Client: The target is a four helix bundle protein from Bacteroidota: MHQFSFERLNVWQRGRELCKVIYQISKSFPADERFGATQQIRRAALSITCNLAEGSSRHKAAEKARFTEIAYGSLMEVLNLLIMGVDLEFIEEKTLAETRPLIEEISNKLNKLRETQLKNAE

The starting minibinder is: HKRNKAEIDDVVKQARLDVLDVLQVNEPDAPEEDKQAVVEELMERVRRLAEENADEPDEKLQAKVEELINEALAKFRAEQAEKRRRQ

Predicted starting complex, target first:
Amino acid sequence: MHQFSFERLNVWQRGRELCKVIYQISKSFPADERFGATQQIRRAALSITCNLAEGSSRHKAAEKARFTEIAYGSLMEVLNLLIMGVDLEFIEEKTLAETRPLIEEISNKLNKLRETQLKNAE
Amino acid sequence: HKRNKAEIDDVVKQARLDVLDVLQVNEPDAPEEDKQAVVEELMERVRRLAEENADEPDEKLQAKVEELINEALAKFRAEQAEKRRRQ
Repeated sequence: MHQFSFERLNVWQRGRELCKVIYQISKSFPADERFGATQQIRRAALSITCNLAEGSSRHKAAEKARFTEIAYGSLMEVLNLLIMGVDLEFIEEKTLAETRPLIEEISNKLNKLRETQLKNAE
Repeated sequence: HKRNKAEIDDVVKQARLDVLDVLQVNEPDAPEEDKQAVVEELMERVRRLAEENADEPDEKLQAKVEELINEALAKFRAEQAEKRRRQ
């Protein structure tokens, strides 16, 4: 089976898992948040994998790094919305605690990816 | 159309960037000399493949290059896992 280059990145694969987790978690958000927090966290989660895929298509390593940076910002937006979800009692503290390890793993891998992309930039 | 040297150089360059990214993200604990060795060996294989298929449509050549990379990286991962088991 042929895979495109972005599919080989395990950070992209873990980002897929985070998207699934966020879609499940956000089903528990109140109905009146459908166009508020629910929409925002889902957009941010999808943006992680979308930007990694788009960066993979770029020929210049510096351009790839910019997309990796955007993905990182989207990851932070997800974390922020989960923390606010706990503060607003949309989700339990346990839900955030169970999700943090995956977020930290993705964060570390995005940092490593950006580092190598900048090292190879001309 | 048959690819010239510059077009083949570009195929190899793009493959190299993709492989370097994957190795850094997926194999952060692999020794740098092991990563350097597999990159050099793999790029020579990609170059030969591109030269042997210089008249193939872009889509067909890219599919062959991706398959070669996938096989090499899977082998590298297996070899690194075996090294860690022995340590």

Consultant: Every structure here, and every gain, loss or tie, is a computational estimate rather than a measurement.

Client: The first round is A63Y+E66Q, on binder helix 3. Ala63 grazes the target's His2, and Glu66 forms a salt bridge with its Arg8. What happens?

Consultant: Predicted affinity increases, and this becomes the parent. Tyr63 packs against His2, Gln66 hydrogen-bonds to Arg8, and binder Lys13 now meets target Glu122. The ring probably covers surface that alanine cannot reach, though either mutation could account for the gain.

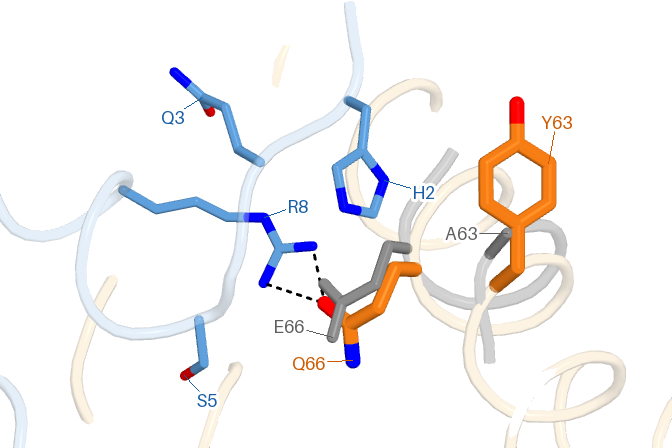
A63Y+E66Q beside target His2 and Arg8, with old side chains gray, new ones orange and target residues blue. These views use one predicted model apiece and draw its polar contacts as dashes; only those that persist from model to model count as bonds in the text.

Client: What about Q14L+L17V, on helix 1? Gln14 rests on target His59 and hydrogen-bonds to its backbone; Leu17 packs against the target's Ala61, Lys64 and Asn120.

Consultant: The modelled interface deteriorates sharply, leaving no reliable docking. Leucine's side chain cannot hydrogen-bond, and valine has less reach, so either change might remove an anchor.

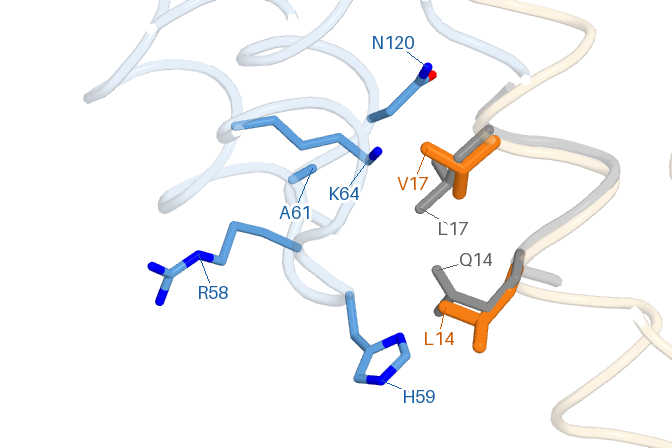
Q14L+L17V near target His59, Ala61, Lys64 and Asn120.

Client: Ile69, on helix 3, lies against target Arg8. How does I69E fare?

Consultant: Predicted affinity is about the same, so the parent stays. Glu69 makes a salt bridge with Arg8, but binder Lys13 and Leu17 lose target Glu122 and Ala61, respectively. The gains and losses may cancel.

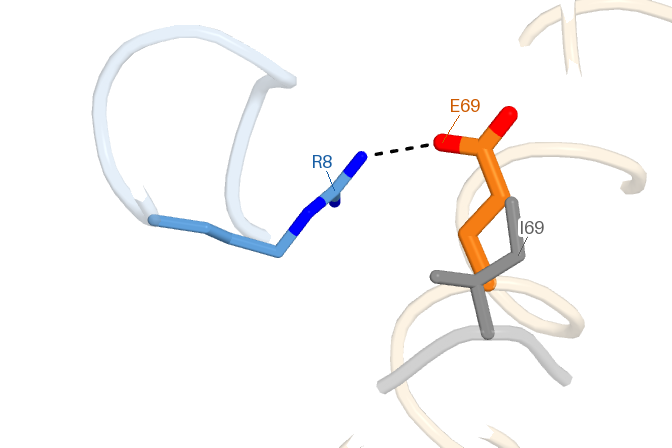
I69E with target Arg8.

Client: And E67R? Glu67 only brushes the target's Met1 and His2.

Consultant: The charge reversal makes no real difference to predicted binding and is not kept. Arg67 finds no lasting partner, suggesting a peripheral position.

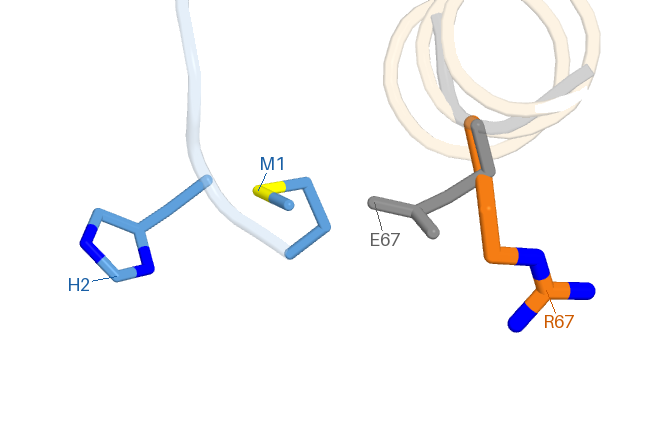
E67R near target Met1 and His2.

Client: Next is N70D. Asn70 hydrogen-bonds to target Arg8 and the backbone of Met1.

Consultant: This is a better predicted binder, and the new parent. Asp70 forms a salt bridge with Arg8, while binder Tyr63 gains packing on Met1. Aspartate adds negative charge with nearly the same shape, which plausibly suits the positive arginine.

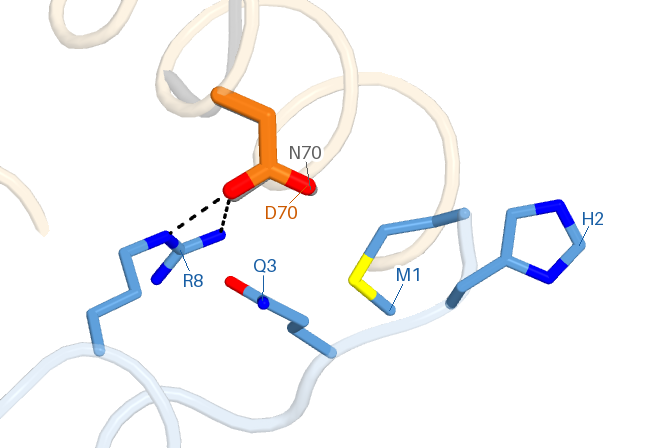
N70D beside target Met1 and Arg8.

Client: Gln66 hydrogen-bonds to target Arg8 through both side chain and backbone. What does Q66I do?

Consultant: Predicted affinity decreases steeply, and no convincing complex forms. A branched hydrocarbon offers arginine no hydrogen-bonding group and may fit badly in these polar surroundings.

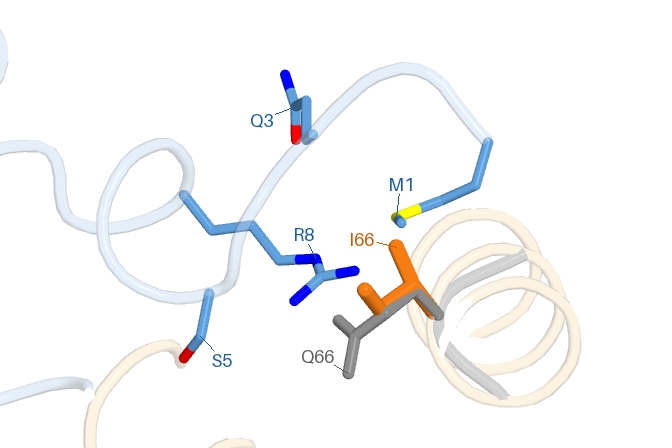
Q66I overlaid on the parent's pose, near target Ser5 and Arg8.

Client: Now D21G+L73M. Asp21, on helix 1, packs against target Leu113; Leu73, on helix 3, hardly reaches Arg8.

Consultant: The pair gives a much poorer predicted binder. Gly21 only skims the target's Leu9, Leu113 and Thr116, Met73 remains marginal, and binder Val22 and Tyr63 lose target Leu9 and Met1, respectively. Glycine may loosen the helix, but its effect is not isolated.

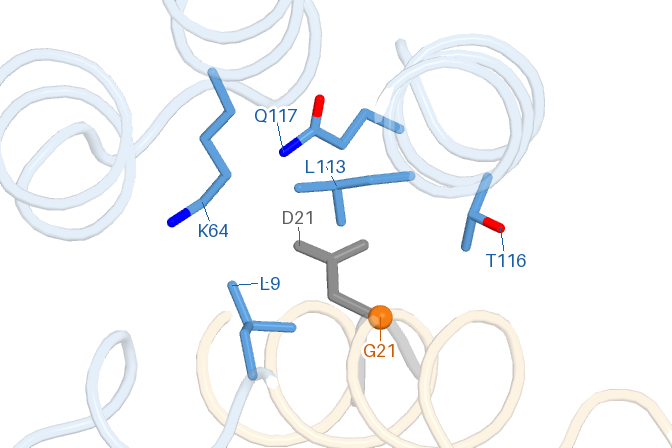
D21G near target Leu9, Leu113 and Thr116.

Client: Q14N+N26Q swaps amides on helix 1. Gln14 holds target His59, and Asn26 hydrogen-bonds to Asn10 and the backbone of Arg8 and Asn10. Does length matter?

Consultant: Apparently so: the modelled interface deteriorates badly, with no dependable placement. Shortening one amide and lengthening the other could misalign hydrogen bonds at either site.

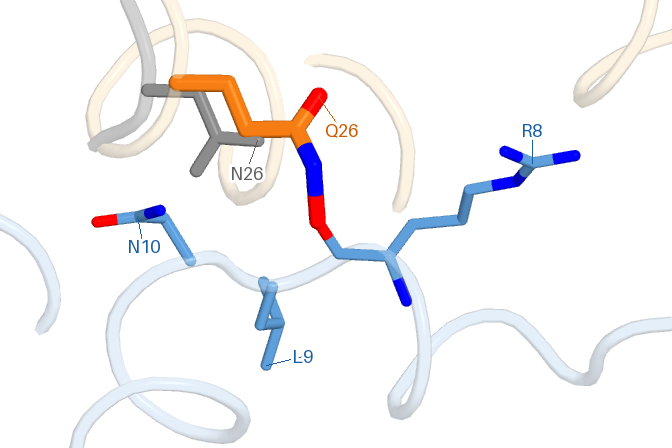
N26Q beside target Arg8, Leu9 and Asn10.

Client: What follows from Q24Y? Gln24, on helix 1, lies against the target's Lys112 and Thr116.

Consultant: There is a large decrease in predicted affinity, and the binding pose becomes uncertain. A rigid ring may not fit where flexible glutamine does.

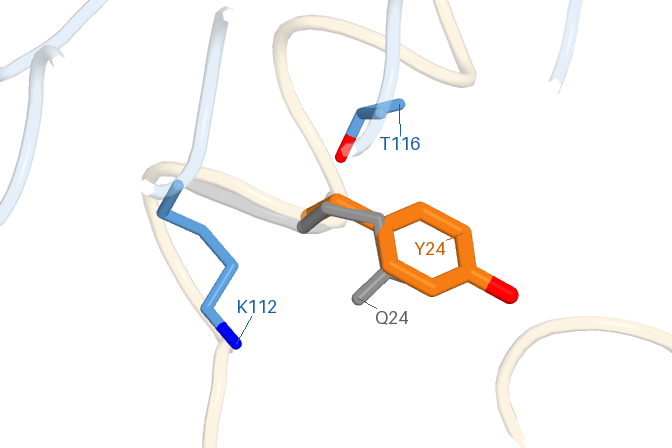
Q24Y with target Lys112 and Thr116.

Client: Consider L17N+I69A. Leu17 touches target Ala61, Lys64 and Asn120, and Ile69 touches Arg8.

Consultant: Predicted affinity decreases. Asn17 retains only Asn120, and Ala69 has no steady contact. Binder Arg16 and Asp21 gain hydrogen bonds to Asn120, but these seemingly cannot repay the lost hydrophobic packing.

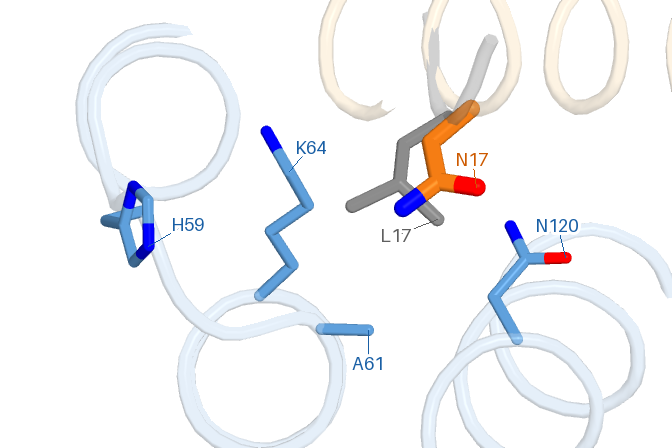
L17N near target Ala61, Lys64 and Asn120.

Client: How about D21A+Q66D? Asp21 sits against target Leu113, and Gln66 hydrogen-bonds to Arg8.

Consultant: The modelled interface improves, making this the parent. Asp66 salt-bridges to Arg8 and both packs against and hydrogen-bonds to target His2. Ala21 lightly touches Leu9, Leu113 and Thr116. Binder Asp10 gains a hydrogen bond to target His59, while binder Asp18 loses its salt bridge to Lys64. Alanine favors helices and removes a charge beside leucines, so both mutations may contribute.

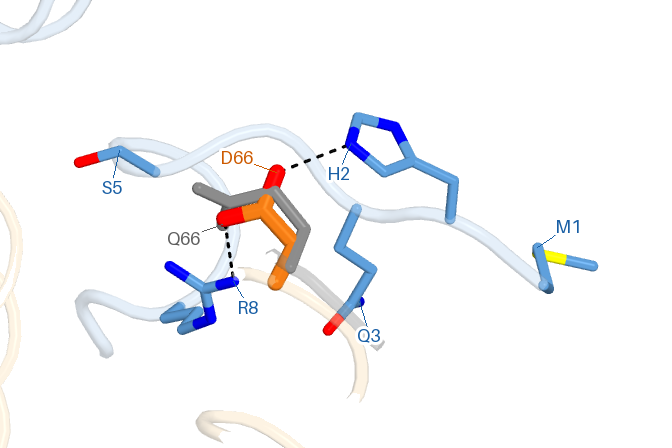
Q66D near target His2 and Arg8.

Client: Then D66S, replacing the aspartate that engages target His2 and Arg8?

Consultant: Predicted affinity holds roughly level, and the parent keeps Asp66. Ser66 hydrogen-bonds to Arg8 and the backbone of target Gln3, suggesting that a small polar group can serve without a charge.

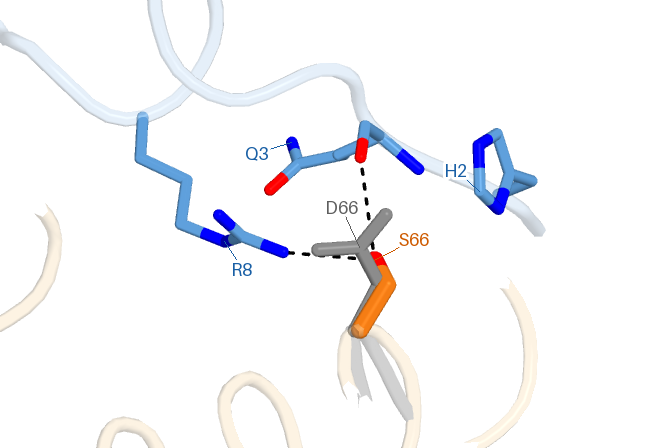
D66S with target His2, Gln3 and Arg8.

Client: L17F+D66H introduces rings where Leu17 meets target Ala61, Lys64 and Asn120, and Asp66 meets His2 and Arg8. The result?

Consultant: It is a poorer predicted binder. Phe17 keeps the same partners. His66 still packs on His2 and hydrogen-bonds to Arg8, but lacks the salt bridge and the hydrogen bond to His2. Since serine manages without those, ring bulk at either position may matter.

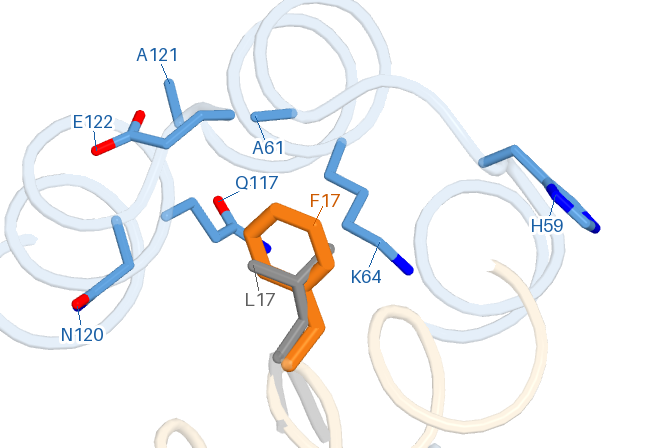
L17F near target Ala61, Lys64 and Asn120.

Client: What of Q14Y+N26W? Gln14 hydrogen-bonds to the target backbone at His59, and Asn26 at Arg8 and Asn10.

Consultant: Predicted affinity decreases drastically, with no trustworthy arrangement of the chains. Large aromatics probably cannot reproduce the amides' close approach to the backbone.

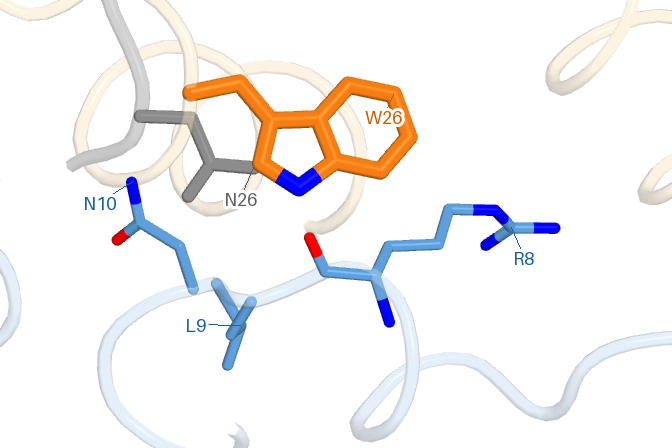
N26W overlaid on the parent's pose, beside target Arg8, Leu9 and Asn10.

Client: Take L20M+D66F. Leu20, on helix 1, grazes target Thr116 and Asn120, while Asp66 engages His2 and Arg8.

Consultant: The design is a far poorer predicted binder, without a settled pose. Phe66 is the likelier cause, given the isoleucine result there, though Met20 may share the blame.

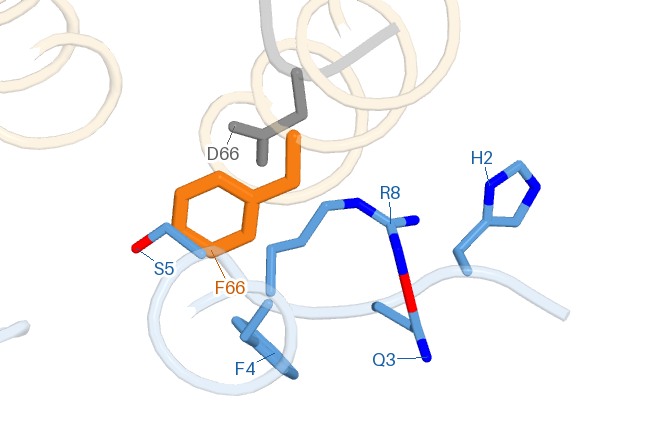
D66F near target His2, Ser5 and Arg8.

Client: And A21H+D66M? Ala21 just reaches target Leu9, Leu113 and Thr116; Asp66 again starts with His2 and Arg8.

Consultant: The modelled interface deteriorates severely, and docking is unresolved. Histidine may crowd the leucines, while methionine puts another nonpolar side chain beside Arg8.

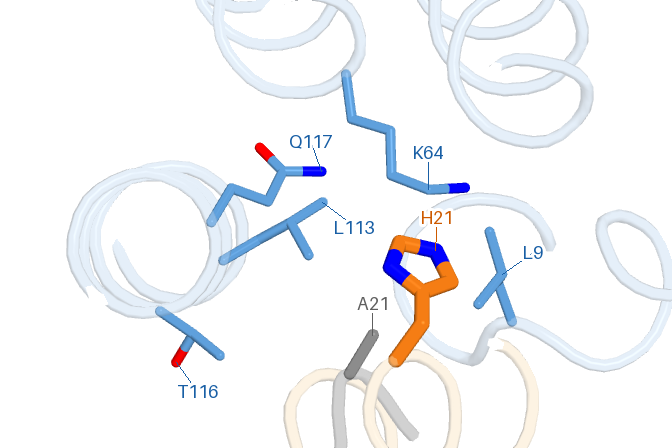
A21H near target Leu9, Leu113 and Thr116.

Client: In V22A+N26Q, Val22 of helix 1 starts out packed on target Arg8, and Asn26 bonded to the nearby backbone. What is predicted?

Consultant: A large decrease in affinity, with no credible bound structure. Both designs containing Gln26 end this way, which casts suspicion on its extra length, but trimming Val22 could also cost packing.

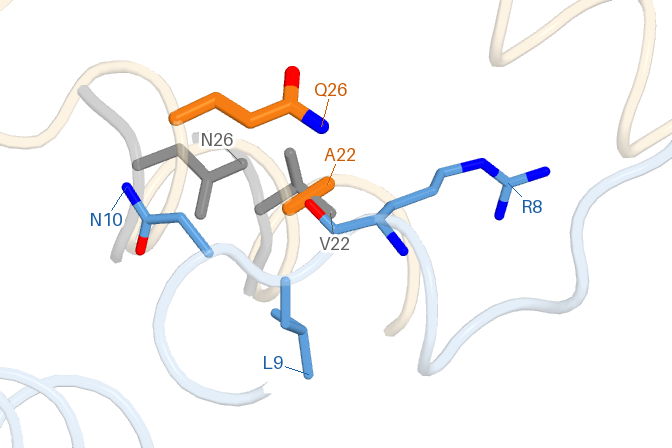
V22A+N26Q overlaid on the parent's pose, near target Arg8 and Asn10.

Client: How does D18E+I69L compare? Asp18, on helix 1, hydrogen-bonds to target Ser5, and Ile69 packs on Arg8.

Consultant: Predicted affinity is essentially unchanged, so the parent stands. Glu18 keeps the hydrogen bond, packs on Ser5 and reaches Arg8 for a salt bridge, while Leu69 loses steady contact. These effects may offset each other.

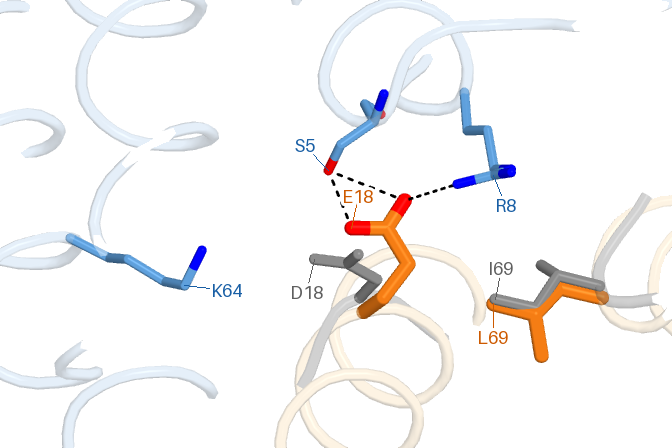
D18E+I69L with target Ser5, Arg8 and Lys64.

Client: Which design is best overall?

Consultant: The one carrying D21A+A63Y+E66D+N70D relative to the start. It is a far better predicted binder, with a confidently modelled interface: HKRNKAEIDDVVKQARLDVLAVLQVNEPDAPEEDKQAVVEELMERVRRLAEENADEPDEKLQYKVDELIDEALAKFRAEQAEKRRRQ

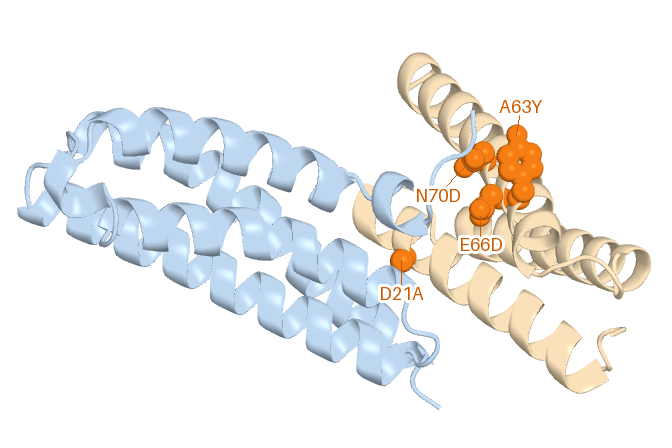
The final complex, with the target pale blue, the binder pale orange and side chains that differ from the start as orange spheres.

Client: What does this target want from a binder?

Consultant: The predictions favor surrounding target Arg8 with acidic and packing side chains: binder Asp66 and Asp70 make salt bridges, while Val22 and Ile69 lie against it. Position 66 also accepts serine, position 69 accepts glutamate, and Tyr63 covers nearby target His2.

On binder helix 1, they favor keeping the amides Gln14 and Asn26 for hydrogen bonds to the target backbone, and flexible Gln24 against target Lys112 and Thr116. Binder Asp10 and Asp18 add hydrogen bonds to target His59 and Ser5. Hydrophobic packing comes from Leu17, against the target's Ala61, Lys64 and Asn120, and Val25, against its Val11, Lys109 and Leu113. Alanine suits position 21.

The predictions disfavor nonpolar residues at 66 and tyrosine at 24. They also argue against replacing Gln14, Leu17 or Asn26, or placing glycine or histidine at 21, although that evidence comes only from paired mutations.